# Designing a nanobody against CusF

The target is the Cu/Ag efflux protein CusF from Roseiarcus: MRRLRPVAMAIVALGLATSLAGGQEATSGIFAGHGRVEAVAPGTGALTIVHDDIEGFMPAMEMMYKVKTPDLSRDLRPGDAIDFKIDASTYTVIQVTRVLGAK

The starting nanobody, numbered sequentially rather than by an antibody scheme: QVQLQESGGGLVQAGGSLRLSCKASGIAVSSVGMTWYRQAPGKERELVALINRRGSTFTVDSVKGRFTISRDNVQNTVYLEMNNLKPEDTAVYYCNAQDYRLVEEYWGQGTQVTVSS

A model of the two together, with the target as the first chain:
Amino acid sequence: MRRLRPVAMAIVALGLATSLAGGQEATSGIFAGHGRVEAVAPGTGALTIVHDDIEGFMPAMEMMYKVKTPDLSRDLRPGDAIDFKIDASTYTVIQVTRVLGAK
Amino acid sequence: QVQLQESGGGLVQAGGSLRLSCKASGIAVSSVGMTWYRQAPGKERELVALINRRGSTFTVDSVKGRFTISRDNVQNTVYLEMNNLKPEDTAVYYCNAQDYRLVEEYWGQGTQVTVSS
Repeated sequence: MRRLRPVAMAIVALGLATSLAGGQEATSGIFAGHGRVEAVAPGTGALTIVHDDIEGFMPAMEMMYKVKTPDLSRDLRPGDAIDFKIDASTYTVIQVTRVLGAK
Repeated sequence: QVQLQESGGGLVQAGGSLRLSCKASGIAVSSVGMTWYRQAPGKERELVALINRRGSTFTVDSVKGRFTISRDNVQNTVYLEMNNLKPEDTAVYYCNAQDYRLVEEYWGQGTQVTVSS
């Protein structure tokens, strides 16, 4: 069994008075998530995802998300591991990639 | 047919409380995702709180700590407890059900909440 290792892009600017405010623009912006597909809607391509904690946006849970275009989820199947991007203002998946070899 | 019926809205002074109810028929609230949305005049409909079929909840930051979503599987009803209400909470509140397998959603007709200063 082999884990995929994310490329550790350690851009560390710590120690400089980087804003430590936890105030992102509330629930706006693009957030990265990781999870597993539970269902894919025929037609619309909407996804039910059991996902990990999405830092700054949403806790680990099962949830249904729209997709920006149906093509994004066309080849996804229940059980697939995915990395995805969500537009938090619309709860819409705008990017998704199947993660090979992950479970 | 799936039907959702909201109740419990009304006029309340700032700092007050209301409890909204969403009675479902034609679907079990424990088998779907249940969500409260709201829409203020001239604004887009926005998510307020949800409870998924496993009972996990999510509440948006603007109402976190003040609003609580819950459900009663015996009564087939979902609630939104709203405390410490503010004028900016004034909106029509809609109940929504999401069938994760069929990827269908159903909407209630909405209930008005008006918070006066």

All structures and binding effects here are computed predictions, not laboratory measurements.

## The binder's CDR3 and CDR2 loops

Trial 1. In CDR3, binder Asp99 grazes target Met64, and Glu105 has no steady partner. How would you characterise the effect of changing aspartate 99 to glycine and glutamate 105 to arginine?

Result: Unfavourable, as predicted binding suffers badly. No reliable binding position emerges. The sparse original contacts don't explain this, though glycine may loosen the loop.

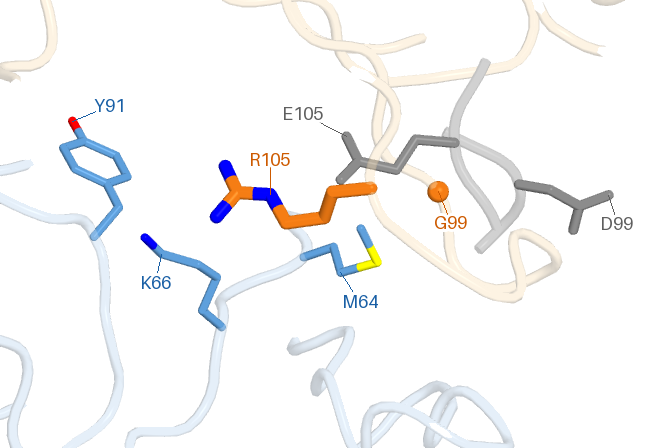
The Gly99 and Arg105 edits near target Met64, Lys66 and Tyr91, with old side chains gray, new ones orange and target residues blue. Here and below, any dashes link polar atoms that lie close in one sampled model; the text goes by what most predictions agree on, which may be fewer bonds.

Trial 2. In CDR2, binder Asn52 touches target Met61 and hydrogen-bonds to the Glu62 backbone, while Phe58 lies against target Met58, Pro59 and Tyr91. In CDR3, Tyr100 contacts target Thr48, Glu62 and Met64, its backbone hydrogen-bonding to Thr48. Would changing asparagine 52 to aspartate, phenylalanine 58 to leucine and tyrosine 100 to lysine leave binding unaffected?

Result: No, predicted binding drops sharply. The placement becomes uncertain. Losing both aromatic rings may be costly, but the edits cannot be separated.

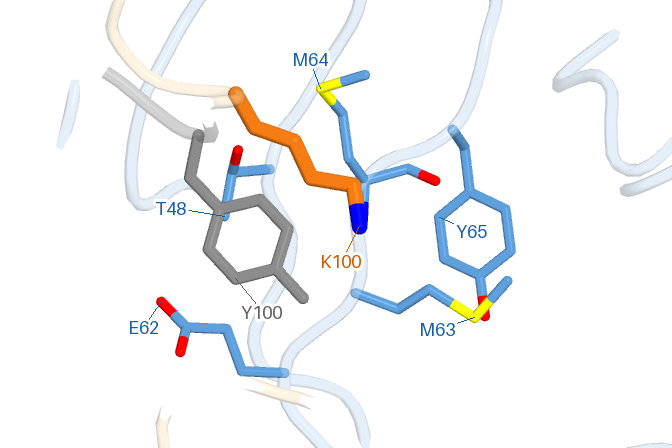
The Lys100 edit, laid onto the earlier design's pose, near target Thr48, Glu62 and Met64.

Trial 3. Binder Ser56 rests against target Met61, and Phe58 and Tyr100 sit as before. Is changing serine 56 to alanine, phenylalanine 58 to valine and tyrosine 100 to phenylalanine likely to make the binder stickier?

Result: No, it is predicted to be less sticky. Phe100 keeps tyrosine's contacts and adds target Met63, but Ala56 loses steady contact and Val58 trades target Tyr91 for Met61. Binder Asn52 also loses its hydrogen bond, so CDR2's grip seems to loosen.

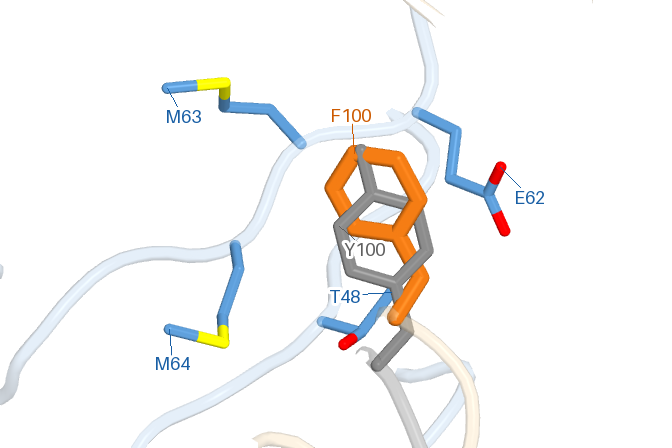
The Phe100 edit beside target Thr48, Glu62, Met63 and Met64.

Trial 4. Binder Thr57 skims target Pro59 and Met61, and Gln98 leans on target Met64. In your opinion, does changing threonine 57 to tyrosine and glutamine 98 to arginine push affinity up or down?

Result: Down, and far down, in the prediction. No dependable complex forms. Both replacements are bulkier, so crowding is one possibility.

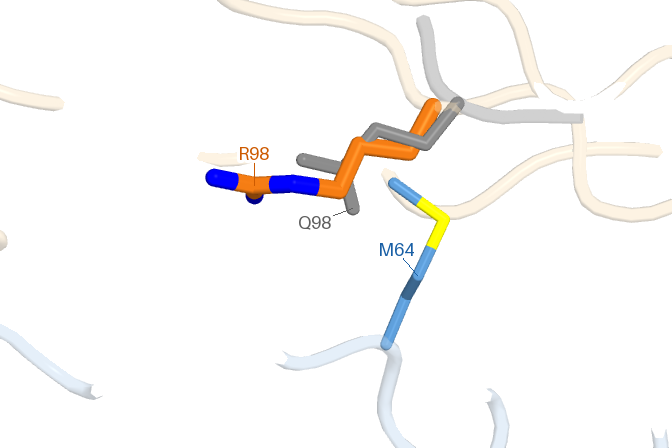
The Arg98 edit beside target Met64.

Trial 5. Binder Phe58 meets target Met58, Pro59 and Tyr91, Asp99 grazes target Met64, and Tyr100 spans target Thr48, Glu62 and Met64. Does changing phenylalanine 58 to tyrosine, aspartate 99 to tyrosine and tyrosine 100 to lysine strengthen binding?

Result: No, modelled binding gets much weaker. The binder has no clear placement. Lys100, shared with trial 2, is a suspect but is never tested alone.

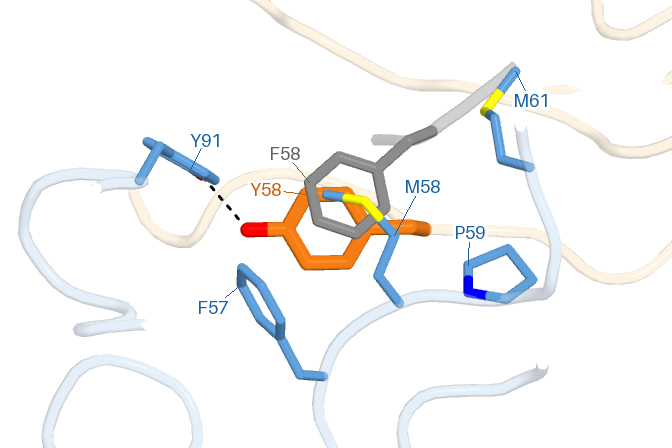
The Tyr58 edit near target Met58, Pro59 and Tyr91.

## The target's loop around Pro59, and Tyr91

Trial 6. The starting design remains the running best, with its Phe58 against target Met58, Pro59 and Tyr91. How would you characterise the effect of phenylalanine 58 to valine alone?

Result: Unfavourable, as computed binding suffers. Val58 touches target Met58, Pro59 and Met61 but not Tyr91, and binder Ser56 loses Met61. Valine is probably too short to bridge the loop and Tyr91.

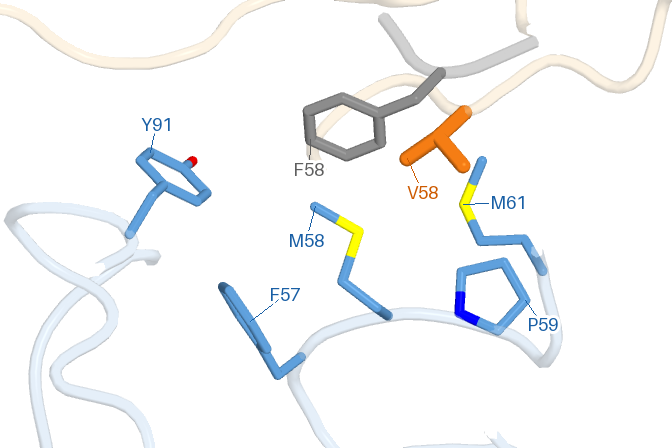
The Val58 edit among target Met58, Pro59, Met61 and Tyr91.

Trial 7. Binder Phe58 makes that same bridge, while Glu105 has no lasting target contact. Would changing phenylalanine 58 to valine and glutamate 105 to alanine leave binding unaffected?

Result: No, predicted binding falls steeply. No trustworthy arrangement is found. Val58 alone costs less, so Ala105 appears to add harm that the contacts don't explain.

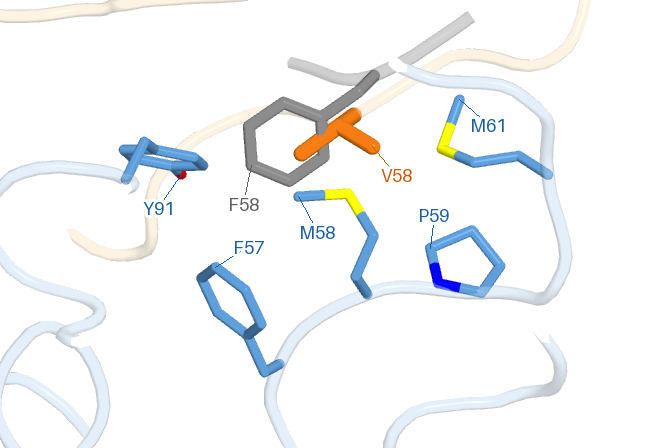
The Val58 edit near target Phe57, Met58, Pro59 and Tyr91.

Trial 8. Binder Asn52 holds target Met61 and the Glu62 backbone, and Thr57 brushes target Pro59 and Met61. Is changing asparagine 52 to tyrosine and threonine 57 to phenylalanine likely to make the binder stickier?

Result: No, it is expected to be far less sticky. Its position becomes doubtful. The rings may not fit where a compact side chain reaches the target's backbone.

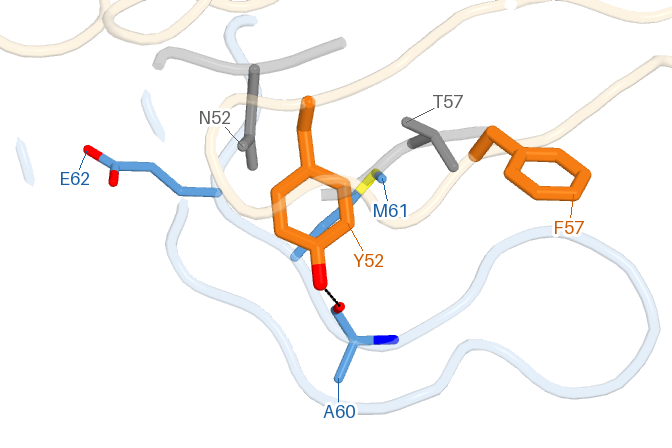
The Tyr52 and Phe57 edits near target Ala60, Met61 and Glu62.

Trial 9. Binder Thr57 and Phe58 face the target's Pro59 loop, while Val103 nestles against target Ala41, Ala46 and Met64. Would you expect changing threonine 57 to leucine, phenylalanine 58 to leucine and valine 103 to serine to push affinity up or down?

Result: Down, according to the prediction. Leu57 has no steady contact, and Leu58 only skims the loop, missing target Tyr91. Ser103 keeps target Ala41 and hydrogen-bonds to Thr48 but gives up Ala46 and Met64. The lost nonpolar contact plausibly outweighs the new bond.

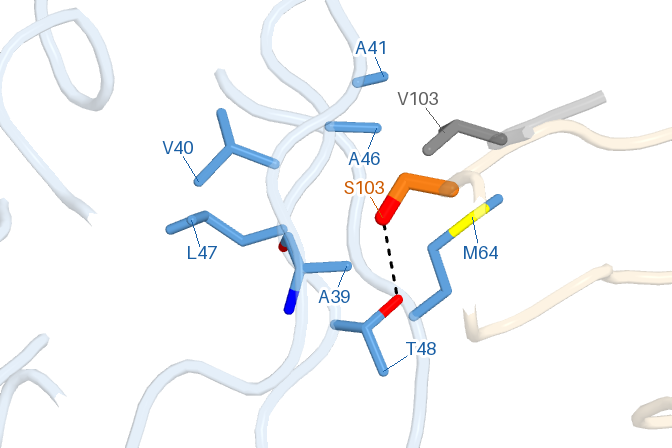
The Ser103 edit near target Ala41, Ala46, Thr48 and Met64.

Trial 10. Binder Phe58 sits against target Met58, Pro59 and Tyr91. Does phenylalanine 58 to histidine strengthen binding?

Result: Yes, it strengthens predicted binding, and this design becomes the running best. His58 gives up target Pro59, keeps Met58 and Tyr91, and adds a hydrogen bond to Tyr91. Histidine offers a flat ring with polar nitrogens, which likely suits a tyrosine neighbour.

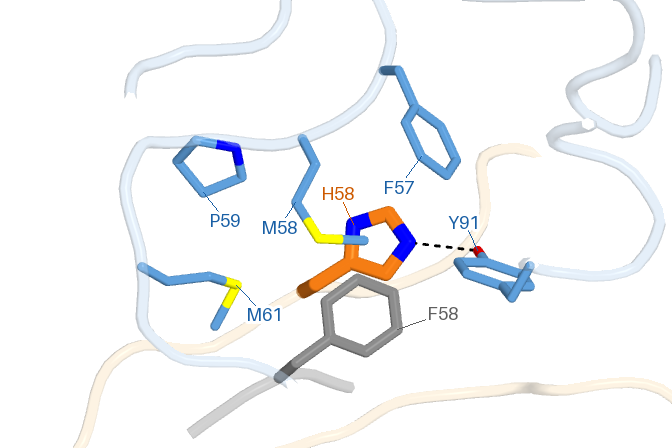
The His58 edit among target Met58, Pro59 and Tyr91.

## The target's methionines and alanine patch

Trial 11. In the running best, binder Leu50 contacts target Met61 and Met63, Asp99 grazes target Met64, and Val103 covers target Ala39, Val40, Ala41, Ala46 and Met64. How would you characterise the effect of changing leucine 50 to glutamine, aspartate 99 to threonine and valine 103 to histidine?

Result: Unfavourable, with a large predicted loss. No convincing complex emerges. Polar side chains at 50 and 103 may suit these greasy surfaces poorly.

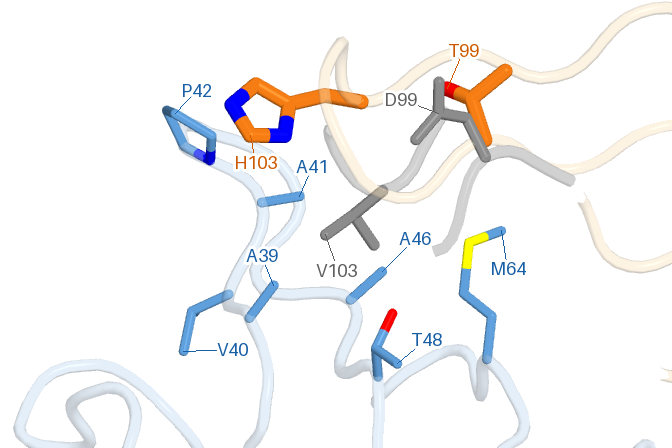
The His103 and Thr99 edits, laid onto the earlier design's pose, near target Ala41, Ala46 and Met64.

Trial 12. Binder Leu50 lies against target Met61 and Met63, and Arg101 just reaches target Ala39. Would changing leucine 50 to valine and arginine 101 to leucine leave binding unaffected?

Result: No, modelled binding drops. Leu101 settles against target Glu38, but the shorter Val50 only brushes the methionines, which may explain the loss.

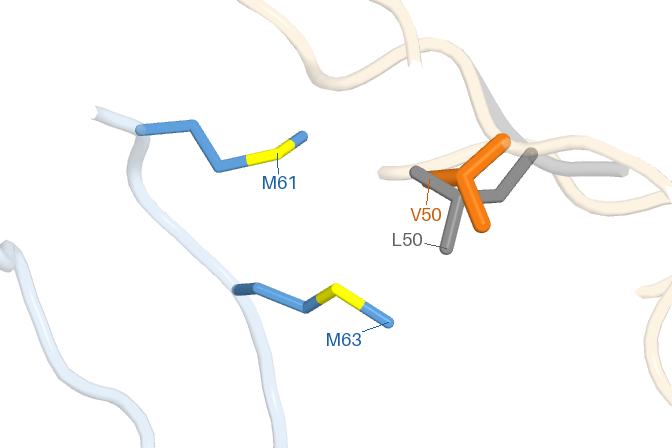
The Val50 edit facing target Met61 and Met63.

Trial 13. Binder Tyr100 touches target Thr48, Glu62, Met63 and Met64, with a backbone hydrogen bond to Thr48. Is tyrosine 100 to phenylalanine likely to make the binder stickier?

Result: No, it is predicted to be much less sticky. The ring keeps its neighbours, but the binder shifts and the backbone bond disappears. Phe100 retains that bond in trial 3, so the hydroxyl's influence is probably indirect and depends on context.

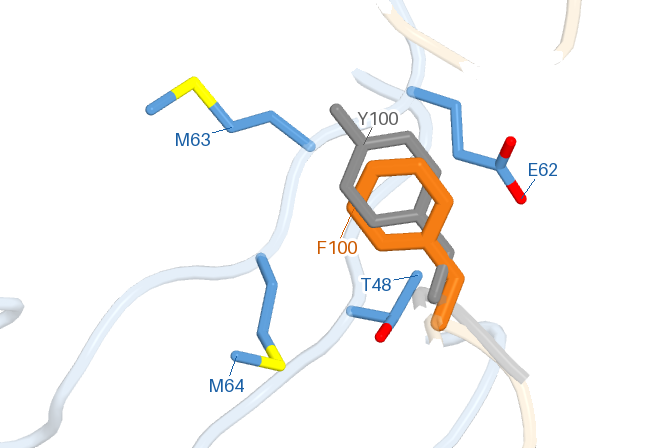
The Phe100 edit near target Thr48, Glu62, Met63 and Met64.

Trial 14. Binder Leu50 again rests on target Met61 and Met63. Do you think leucine 50 to valine alone pushes affinity up or down?

Result: Down, as computed. Val50 hardly reaches either methionine, suggesting that leucine's length matters with these CDR2 neighbours. This edit could account for the loss in trial 12.

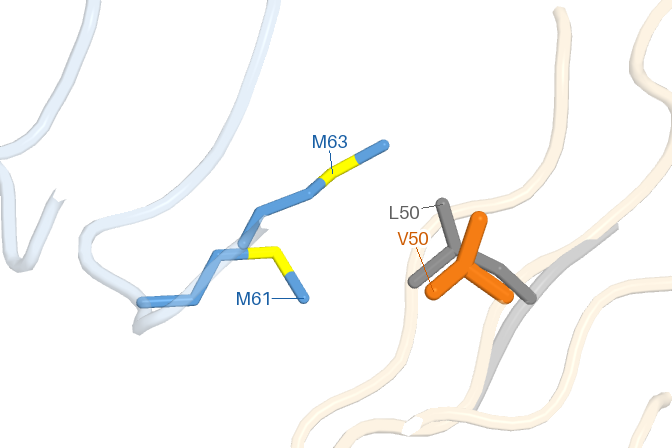
The Val50 edit beside target Met61 and Met63.

## Around target Met61 and Glu62

Trial 15. Binder Asn52 touches target Met61 and bonds to the Glu62 backbone, while Arg101 grazes target Ala39. Does changing asparagine 52 to aspartate and arginine 101 to leucine strengthen binding?

Result: Yes, predicted binding strengthens, and both edits join His58 in the running best. Asp52 keeps asparagine's interactions and lies closer against Glu62, while Leu101 meets target Glu38. Binder Ser56 gains a hydrogen bond to the target's Ala60 backbone, and His58 adds target Phe57 and Met61, although Tyr100 loses target Met63 and Met64. CDR2 seems better seated, but neither edit can claim the credit alone.

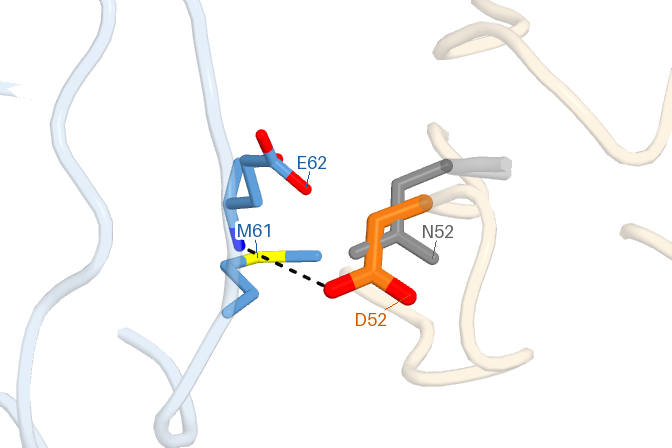
The Asp52 edit beside target Met61 and Glu62.

Trial 16. Binder Leu50 contacts target Met61 and Met63, Ser56 touches Met61 and bonds to the target's Ala60 backbone, and Glu104 skims target Met64. How would you characterise the effect of changing leucine 50 to valine, serine 56 to valine and glutamate 104 to isoleucine?

Result: Favourable, as predicted binding improves, and all three edits enter the running best. Val50 holds Met61 without Met63, Val56 exchanges the hydrogen bond for nonpolar contact with target Pro59 and Met61, and Ile104 still only skims Met64. Since Val50 hurts on its own in trial 14, its changed surroundings probably compensate.

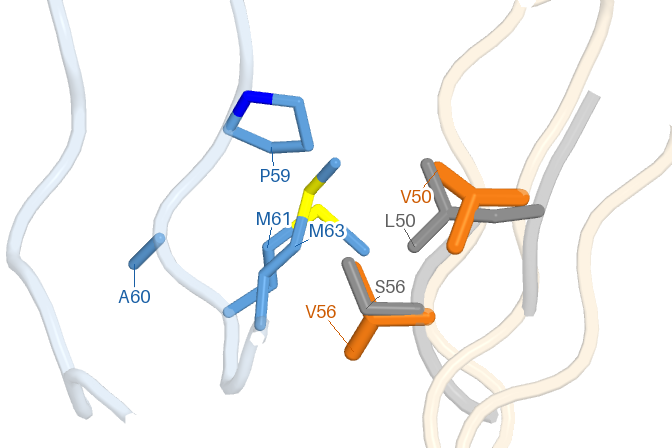
The Val56 and Val50 edits around target Pro59, Ala60, Met61 and Met63.

Trial 17. Binder Asp52 fits against target Met61 and Glu62, bonding to the latter's backbone. Would aspartate 52 to arginine leave binding unaffected?

Result: No, computed binding drops heavily. The binder lacks a reliable placement. Despite the attraction a glutamate might offer, arginine is probably too long for a site that accommodates asparagine and aspartate.

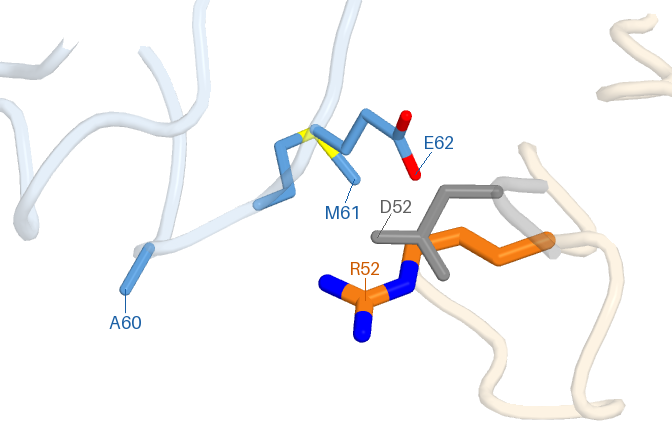
The Arg52 edit near target Ala60, Met61 and Glu62.

Trial 18. Binder Tyr100 contacts target Thr48 and Glu62, Leu101 meets target Glu38, and Glu105 now touches target Met64. Is changing tyrosine 100 to leucine, leucine 101 to valine and glutamate 105 to glutamine likely to make the binder stickier?

Result: No, the prediction is less sticky. Leu100 keeps tyrosine's contacts, including the backbone bond to Thr48, and adds Met64. Gln105 keeps Met64, and Val50 reaches target Met63. However, Val101 leaves Glu38 and only grazes target Ala39, and the binder shifts. Either change could contribute.

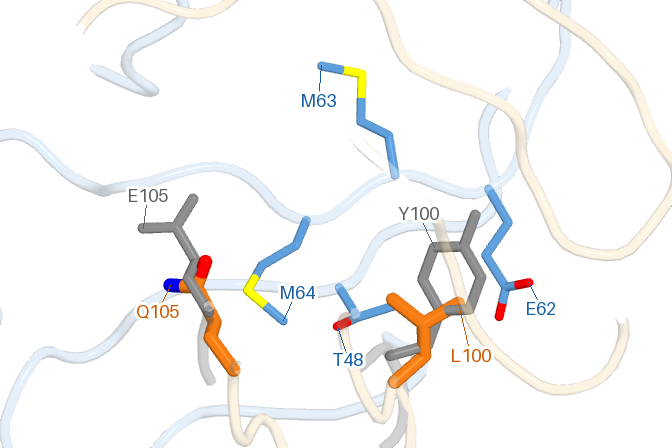
The Leu100 and Gln105 edits near target Thr48, Glu62, Met63 and Met64.

## The whole interface

The best design comes from trial 16 and carries Val50, Asp52, Val56, His58, Leu101 and Ile104. Its modelled interface is confident, and its predicted binding is far better than the starting design's.

Its sequence: QVQLQESGGGLVQAGGSLRLSCKASGIAVSSVGMTWYRQAPGKERELVAVIDRRGVTHTVDSVKGRFTISRDNVQNTVYLEMNNLKPEDTAVYYCNAQDYLLVIEYWGQGTQVTVSS

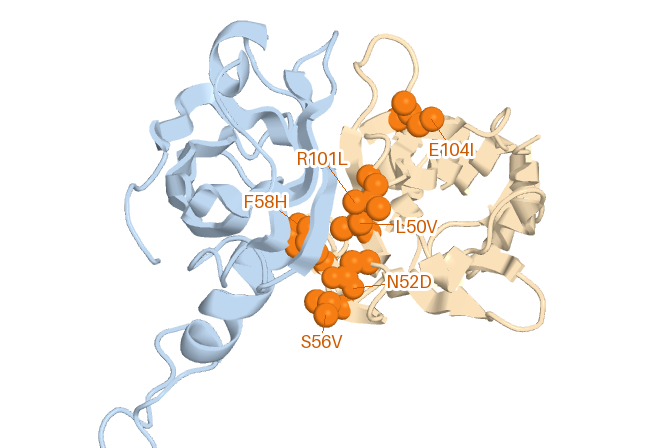
The final complex, with the target pale blue, the binder pale orange and side chains that differ from the start as orange spheres.

In CDR2, the predictions favor histidine at binder position 58, hydrogen-bonded to target Tyr91, and a compact polar residue at 52, bonded to the target's Glu62 backbone. Binder Arg53, never edited, forms a salt bridge with Glu62. Nonpolar side chains at 50 and 56 cover target Met61, though valine at 50 is favored only alongside other edits.

In CDR3, they favor keeping Tyr100 against target Thr48 and Glu62, and a small hydrophobic residue such as Val103 on the target's Ala39, Val40, Ala41 and Ala46 patch. Binder Gln98 and Glu105 meet target Met64, and Leu101 meets target Glu38, though their individual contributions are unclear.

The predictions argue against bulk at binder position 52, aliphatic side chains at 58 and replacing Tyr100, even with phenylalanine. On weaker evidence from combined edits, they also disfavor large rings at 57, polar residues at 50 or 103, and changes to Asp99 or Glu105.